# A helical minibinder against an Erwiniaceae phosphopantetheine-binding protein

Target, a phosphopantetheine-binding protein from Erwiniaceae (possibly a single domain of it): MDTDAGVDQRELRERIRQIIARCAALDSAAIDDSSWLAIDLYIDSLILTEIVYETEAAFAISIHESEMTGINQVADYYLLVANKLARR

Starting design, a 90-residue minibinder: SRIEIAKIEREIYGLYRDFRENGNLEAKEEALVKLEELREALLAAAEGAEDPEEQKEEVEAFYNEAKAMIENDASANELIQYILHFLLQQ

The site combines a loop running through target Y42, I43 and D44 with the helix that follows it, which presents S45, L46, L48 and T49. Target W36 and I39 lie along one side, and the stretch from E65 to N72 forms another border. The binder meets this mixed polar and hydrophobic surface with two helices. Helix 1 mainly faces the loop and target S45 and L46, while helix 4 runs from target W36 across L48 toward M68 and T69.

All structures and changes in binding described here are computed predictions, and none has been measured. Each variant is compared with the parent, the best design up to that point, which is initially the starting design.

## The flanks of helix 1

R17E leaves predicted affinity about where it was. In the parent, binder R17 lies against target I39 and Y42, hydrogen bonding to the backbone of the former and to the latter. The shorter, oppositely charged glutamate only grazes these residues, and binder Q81 also loses its contact with target W36. That so much can go at no clear cost suggests the R17 contacts contribute little on balance. The edit is not kept.

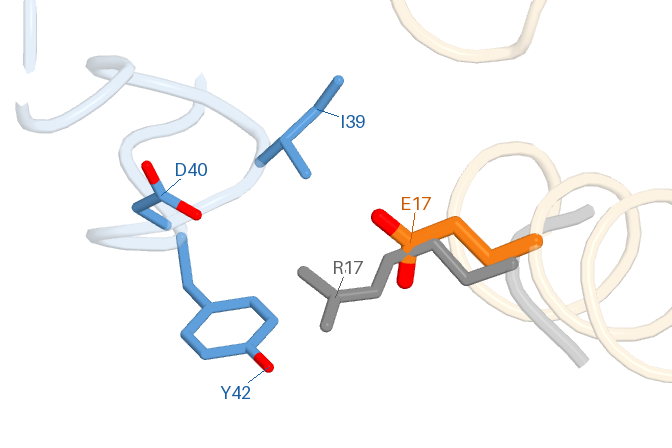
R17E beside target I39, D40 and Y42, with the old side chain in gray, the new one in orange and target residues in blue. Each close-up shows one of several predicted models, with close polar atoms joined by dashes; the text follows the consensus of the predictions, so the two can differ.

I3Y ranks level with the parent. Binder I3, near the start of helix 1, only brushes target L46, and the tyrosine makes no consistent contact with the target. The position seems too peripheral for a larger ring to find anything to rest on, and I3 stays.

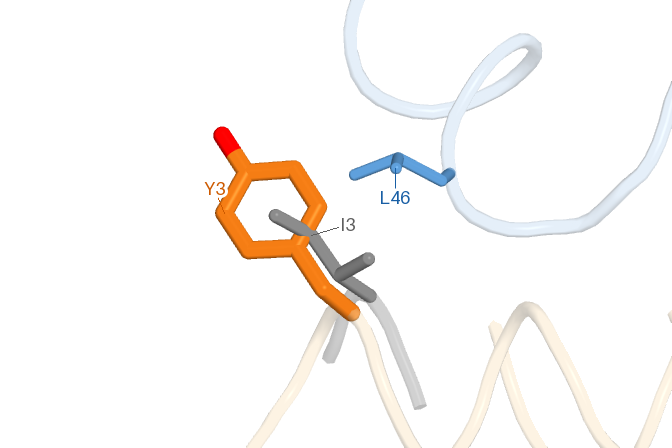
I3Y shown with target L46.

## The end of helix 4

With L87F, the design is far less likely to bind, by the model. Binder L87 has only a glancing contact with target S45, yet the variant yields no reliable bound structure. The original contact does not explain so large a loss. The rigid ring may crowd the interface or disturb the binder's own packing, and the edit is dropped.

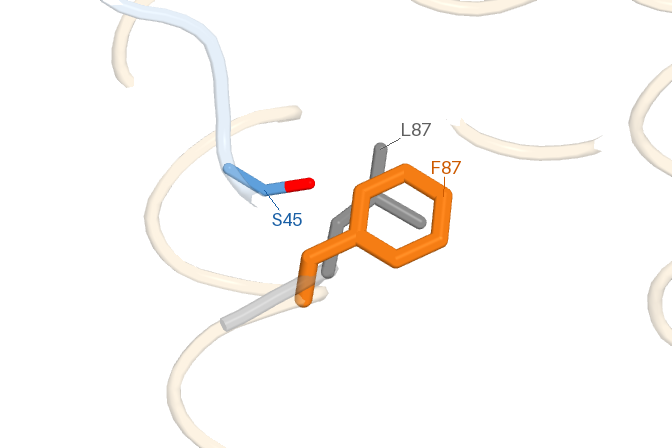
L87F shown with target S45.

Q89N comes out behind in the prediction. Binder Q89 rests against target E65 and hydrogen bonds to T69. Asparagine keeps the amide but is one methylene shorter, and it retains the E65 contact without the bond to T69, presumably for lack of reach. The hydrogen bonds from binder R17 to target Y42 and from binder H85 to the backbone of target I71 disappear too, so the cost may not be purely local. Q89 is retained.

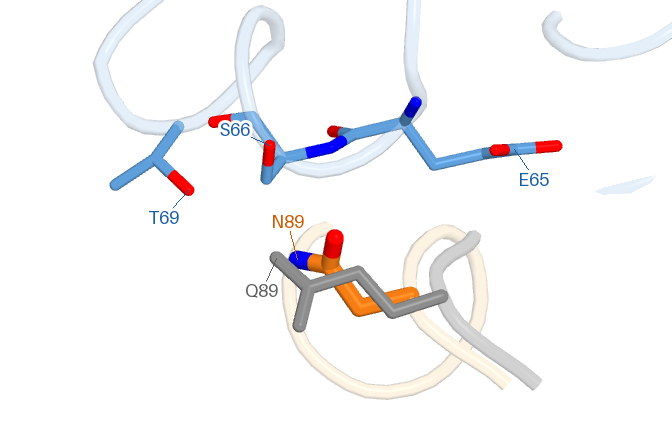
Q89N near target E65, S66 and T69.

## Around target D44, S45 and L46

E9D sharply decreases predicted affinity. Binder E9, on helix 1, sits against target D44 and S45 and hydrogen bonds to both the side chain and the backbone of S45, despite the like charge of D44 nearby. With aspartate, the model cannot settle on a binding arrangement. A plausible reading is that the shorter side chain keeps the repulsion while falling short of the hydrogen bonds. The parent is unchanged.

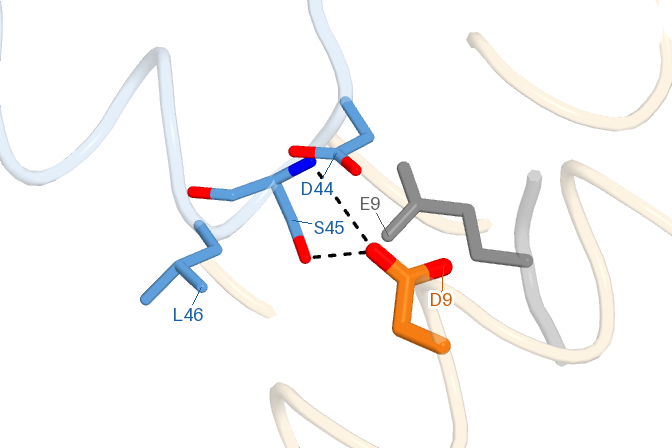
E9D facing target D44, S45 and L46.

E9Q ranks lower than the parent. Glutamine has the length of glutamate without the charge, and it preserves the packing on target D44 and S45 and the hydrogen bonds to S45. The binder even adds contacts, with A6 against target D44, R10 bonding to the backbone of target Y42, and Y13 against target A38. These contacts do not account for the decline, and removing the like charge is evidently not enough in this background. The variant is set aside.

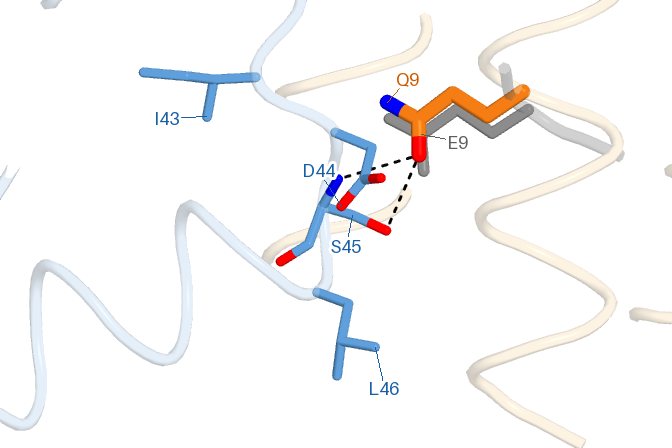
E9Q facing target I43, D44, S45 and L46.

A6R+L84A is computed to be strongly unfavorable. In the parent, binder A6 on helix 1 lies against target L46, and binder L84 on helix 4 covers target D44, S45 and L48. The variant has no dependable docked structure. One edit puts a long, charged side chain beside a leucine and the other strips hydrophobic surface from the middle of the interface. Either could be responsible, and neither is kept.

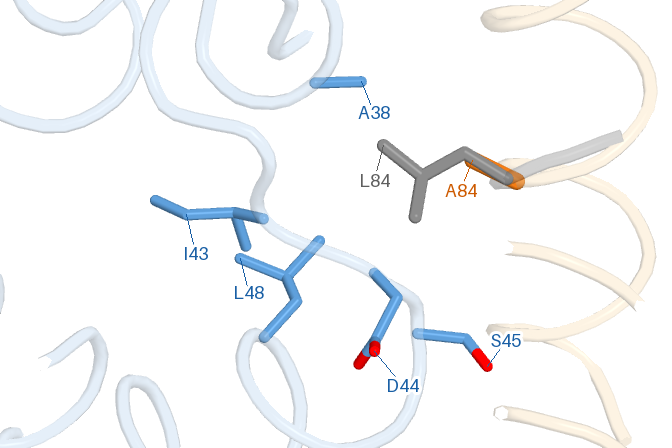
L84A, overlaid on the parent's pose, with target A38, I43, D44, S45 and L48.

A6V on its own falls far behind in the prediction. Valine might seem a natural partner for target L46, but the alanine's contact gives way to a complex the model cannot place with confidence. The likely explanation is that helix 1 approaches the target too closely here for anything much larger than a methyl group. Valine's branching also suits a helix less well. A6 remains.

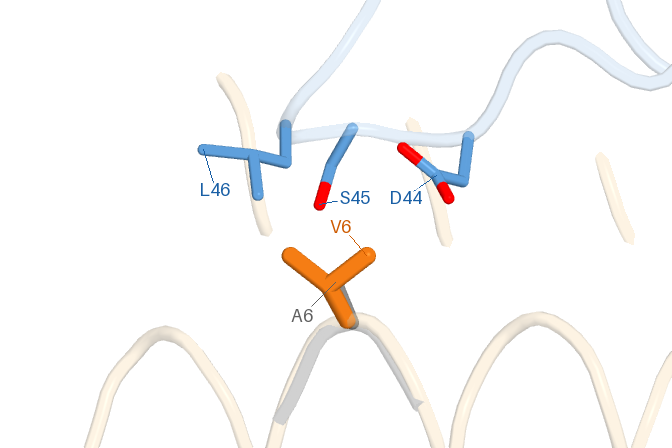
A6V, overlaid on the parent's pose, with target D44, S45 and L46.

E9R makes binding much less likely, by the model. Arginine could in principle turn the repulsion from target D44 into a salt bridge, but no trustworthy pose emerges to replace the one in which binder E9 bonds to target S45. Alongside the aspartate and glutamine results, this suggests that length and hydrogen-bond geometry matter more at position 9 than complementary charge. The edit is discarded.

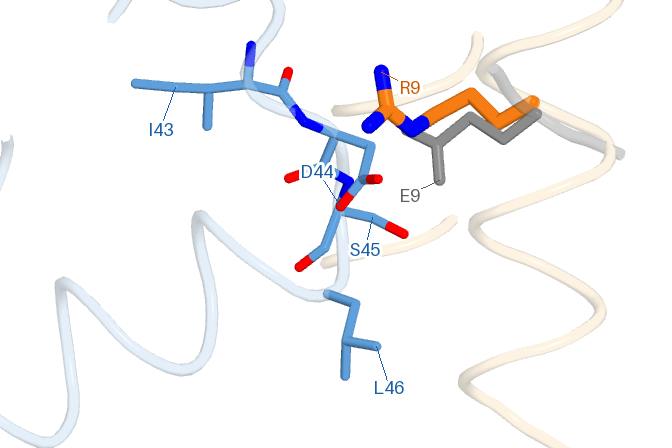
E9R, overlaid on the parent's pose, with target I43, D44, S45 and L46.

R10I+L88P ranks far below the parent. Binder R10 forms a salt bridge with target D44, while binder L88 lies on target L48, T49 and M68, and the variant's placement is too uncertain to read new contacts. Isoleucine cannot make the salt bridge, and proline both removes the leucine's bulk and tends to break a helix. The blame cannot be divided between them, and the parent stands.

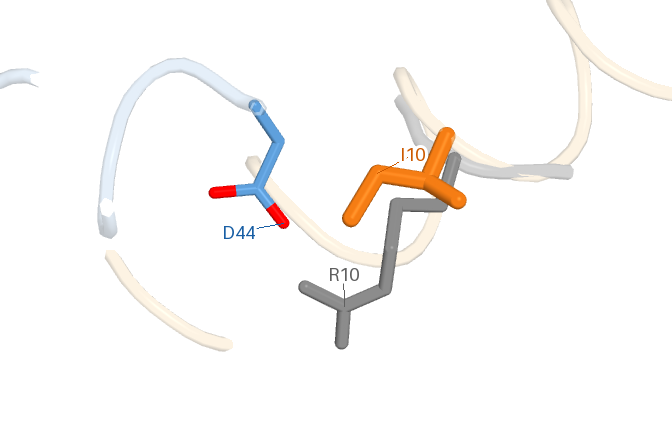
R10I, overlaid on the parent's pose, with target D44.

## Along the target helix from S45 to V52

L88F increases predicted affinity. The phenylalanine keeps the leucine's contacts with target L48, T49 and M68 and extends to V52 and E65. This largely hydrophobic patch appears to have room that leucine leaves unfilled and a broad aromatic ring can cover. The same substitution fares very differently at neighboring position 87, a reminder that adjacent residues on a helix point in different directions. L88F is carried forward as the new parent.

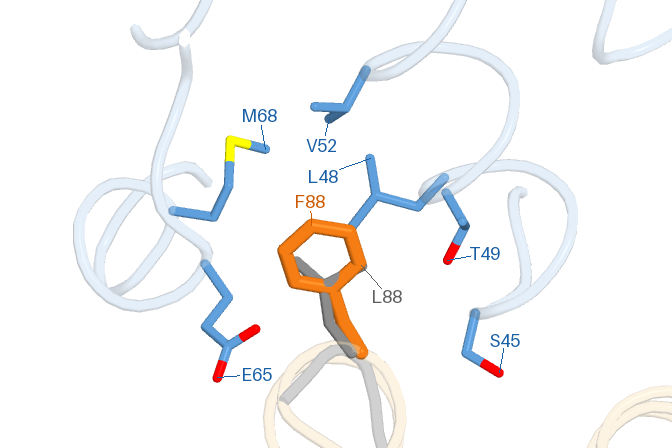
L88F among target S45, L48, T49, V52, E65 and M68.

For R2A, the prediction is strongly unfavorable. Binder R2 reaches from the start of helix 1 to hydrogen bond with target T49, which alanine cannot do, and the variant has no well-defined bound position. The long side chain may help hold this end of the helix against the target, though it is unclear whether the hydrogen bond or its packing surface matters more. R2 stays.

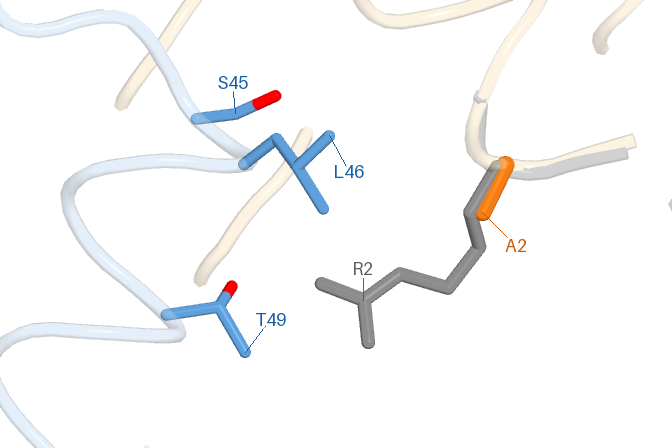
R2A, overlaid on the parent's pose, with target S45, L46 and T49.

A76L+L84A comes out far behind the parent in the prediction. On helix 4, leucine at binder position 76 turns a faint contact with target I39 into real packing. Alanine at 84, however, gives up the leucine's coverage of target D44, S45 and L48 and only skims S45. Hollowing out the center probably costs more than the added edge contact returns, although L84A is never tested alone. Both edits are left out.

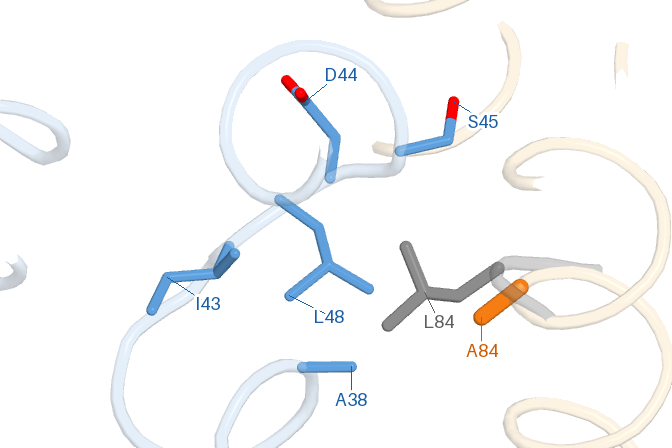
L84A beside target A38, I43, D44, S45 and L48.

R2K+A6V produces a steep drop in predicted affinity. The model finds no convincing complex, so the fate of the parent's contacts, binder R2 with target T49 and binder A6 with target L46, cannot be followed. A6V alone is already very costly in the starting design and could explain the whole result. Whether lysine can stand in for R2 remains open, and the pair is not kept.

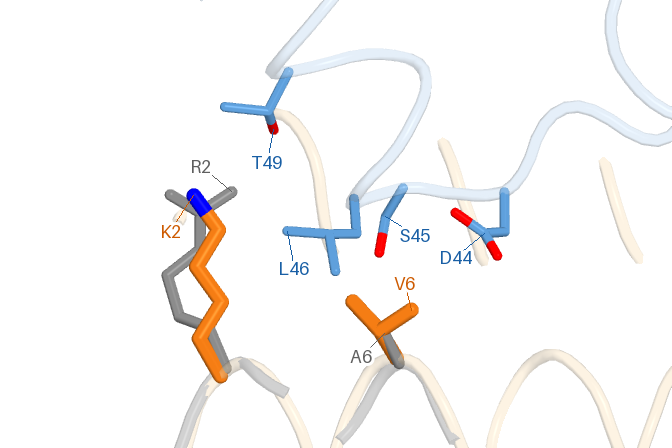
R2K+A6V, overlaid on the parent's pose, with target D44, S45, L46 and T49.

## Along target W36 to D44

I80S comes out ahead in the prediction. Binder position 80, on helix 4, contacts target I39 as either isoleucine or serine. With serine, binder A76 also settles against I39, while binder Q89 loses its contact with target E65. Trading away a hydrophobic residue beside an isoleucine looks unpromising, but the smaller side chain may let the helix seat more closely. I80S joins L88F in the parent.

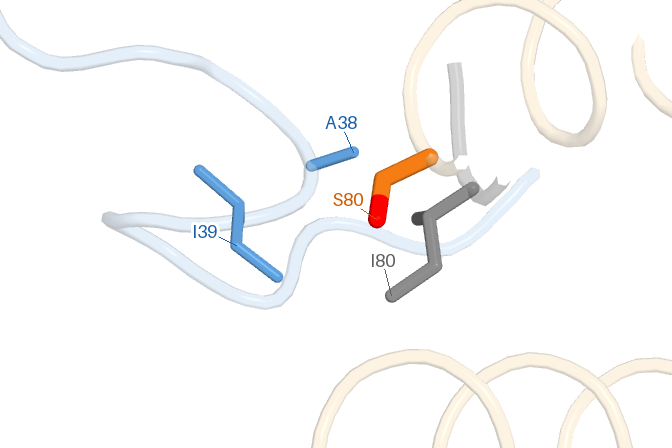
I80S beside target A38 and I39.

E9A+Y13M is far less likely to bind than the parent, by the model. Alanine cannot supply the hydrogen bonds from binder E9 to target S45, and methionine replaces the ring of binder Y13, which rests on target A38. No reliable pose results. The loss fits the other results at position 9, but the methionine may contribute as well. Neither edit goes forward.

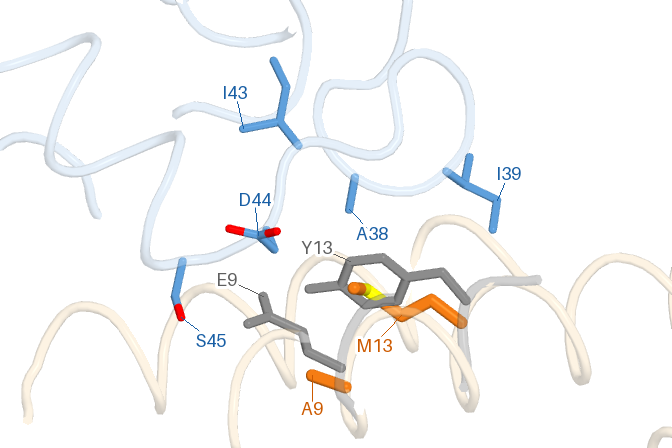
E9A+Y13M, overlaid on the parent's pose, with target A38, I39, I43, D44 and S45.

E9Q+Q81M ranks higher than the parent. Binder Q9 keeps the hydrogen bonds to target S45 and the packing on D44, without the like charge. On helix 4, M81 gives up the glutamine's hydrogen bond to target N72 but still touches that residue, and spreads onto W36, L37 and A38, a nonpolar surface that should suit a flexible methionine. Helix 1 also engages more of the loop: binder R10 meets target Y42, and binder Y13 rests on target I39 and bonds to the backbone of I43.

Since E9Q alone ranks lower in the starting design, it is tempting to credit methionine. However, the parent now contains L88F and I80S, and Q81M is never tried separately, so the gain belongs to the pair. Both edits are carried forward.

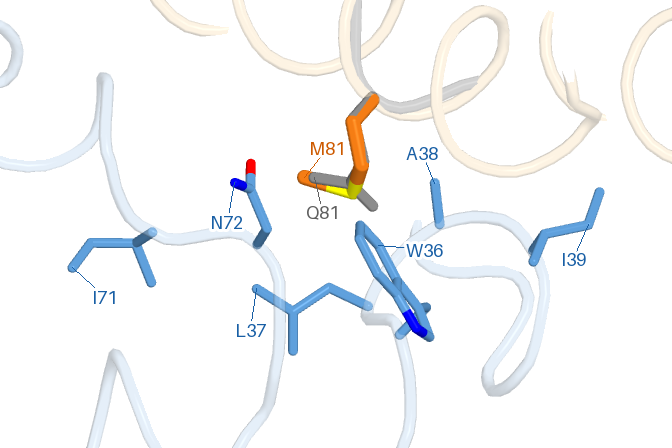
Q81M among target W36, L37, A38, I39, I71 and N72.

Y13E greatly decreases predicted affinity. In this parent, binder Y13 lies across target A38, I39, Y42 and I43 and hydrogen bonds to the I43 backbone, whereas glutamate makes only fleeting contact with A38 and I39. Binder R10 and G14 lose their contacts with target Y42, and binder H85 no longer packs against target I71. The ring seems to support the fit of the surrounding interface, and a charge is a poor match for this nonpolar surface. Y13 is retained.

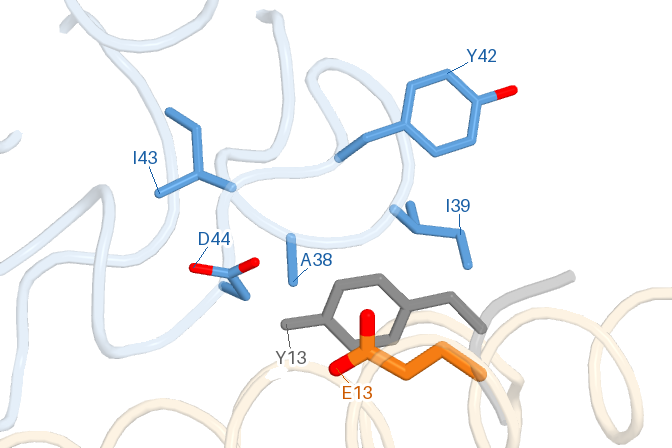
Y13E beside target A38, I39, Y42, I43 and D44.

S80Q is computed to be markedly unfavorable. Where serine sits against target I39, glutamine hardly reaches A38 or I39. Binder N77 gains a contact with I39 as A76 loses its own, and farther along helix 4, H85 loses its backbone hydrogen bond to target M68 and its packing on T69. Because glutamine is also polar, the advantage of serine over isoleucine probably comes from its small size. S80 stays.

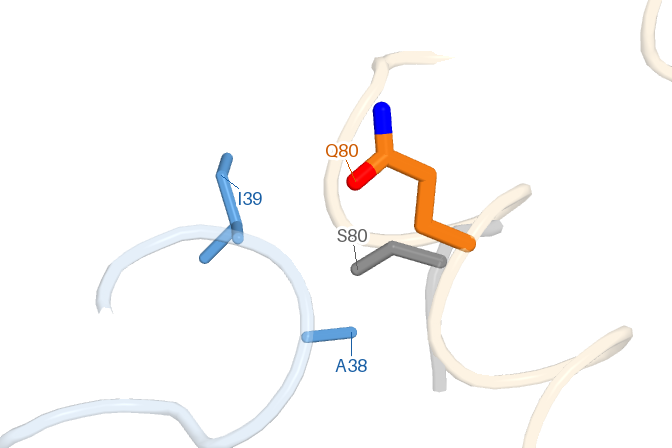
S80Q beside target A38 and I39.

## The whole interface

The best design overall is E9Q+I80S+Q81M+L88F. Its predicted affinity is far higher than that of the starting design, and the model is confident in its interface.

Final design: SRIEIAKIQREIYGLYRDFRENGNLEAKEEALVKLEELREALLAAAEGAEDPEEQKEEVEAFYNEAKAMIENDASANELSMYILHFLFQQ

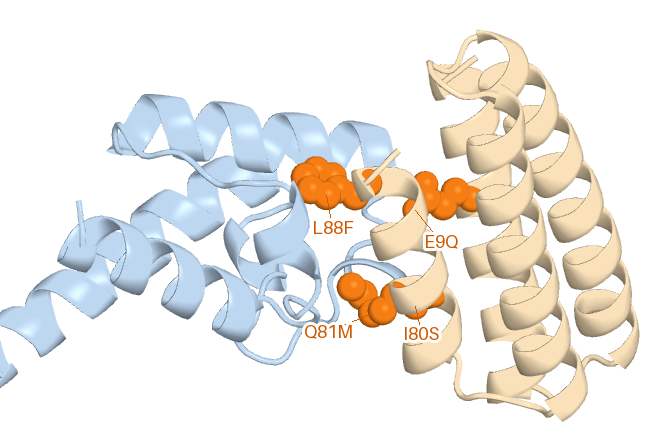
The final complex, with the target in pale blue, the binder in pale orange and the side chains that differ from the starting design as orange spheres.

On helix 4, the predictions favor hydrophobic coverage: phenylalanine at binder position 88 over target L48, V52 and M68, and, on evidence from paired edits only, leucine at 84 and methionine at 81. They favor a small residue at 80 against target I39 and glutamine over asparagine at 89 for reaching target T69. Binder H85 bonds to the target backbone from M68 to I71 and to N72, though its importance is untested.

On helix 1, they favor tyrosine at 13 across target A38 to I43, alanine at 6 against L46, and a glutamate-length hydrogen-bonding side chain at 9 for S45, with glutamine coming out ahead only alongside M81 in the later background. Arginine is favored over alanine at 2, where it ends up packing on target L46. Binder R10 keeps its salt bridge to target D44 but is never varied alone. Positions 3 and 17 tolerate the substitutions tried.

The predictions argue against added bulk at 6, 80 and 87, a shorter or much longer side chain at 9, and an acidic residue at 13. Overall, they favor large nonpolar side chains where the target offers room, and small ones where the helices appear to pass close to its surface.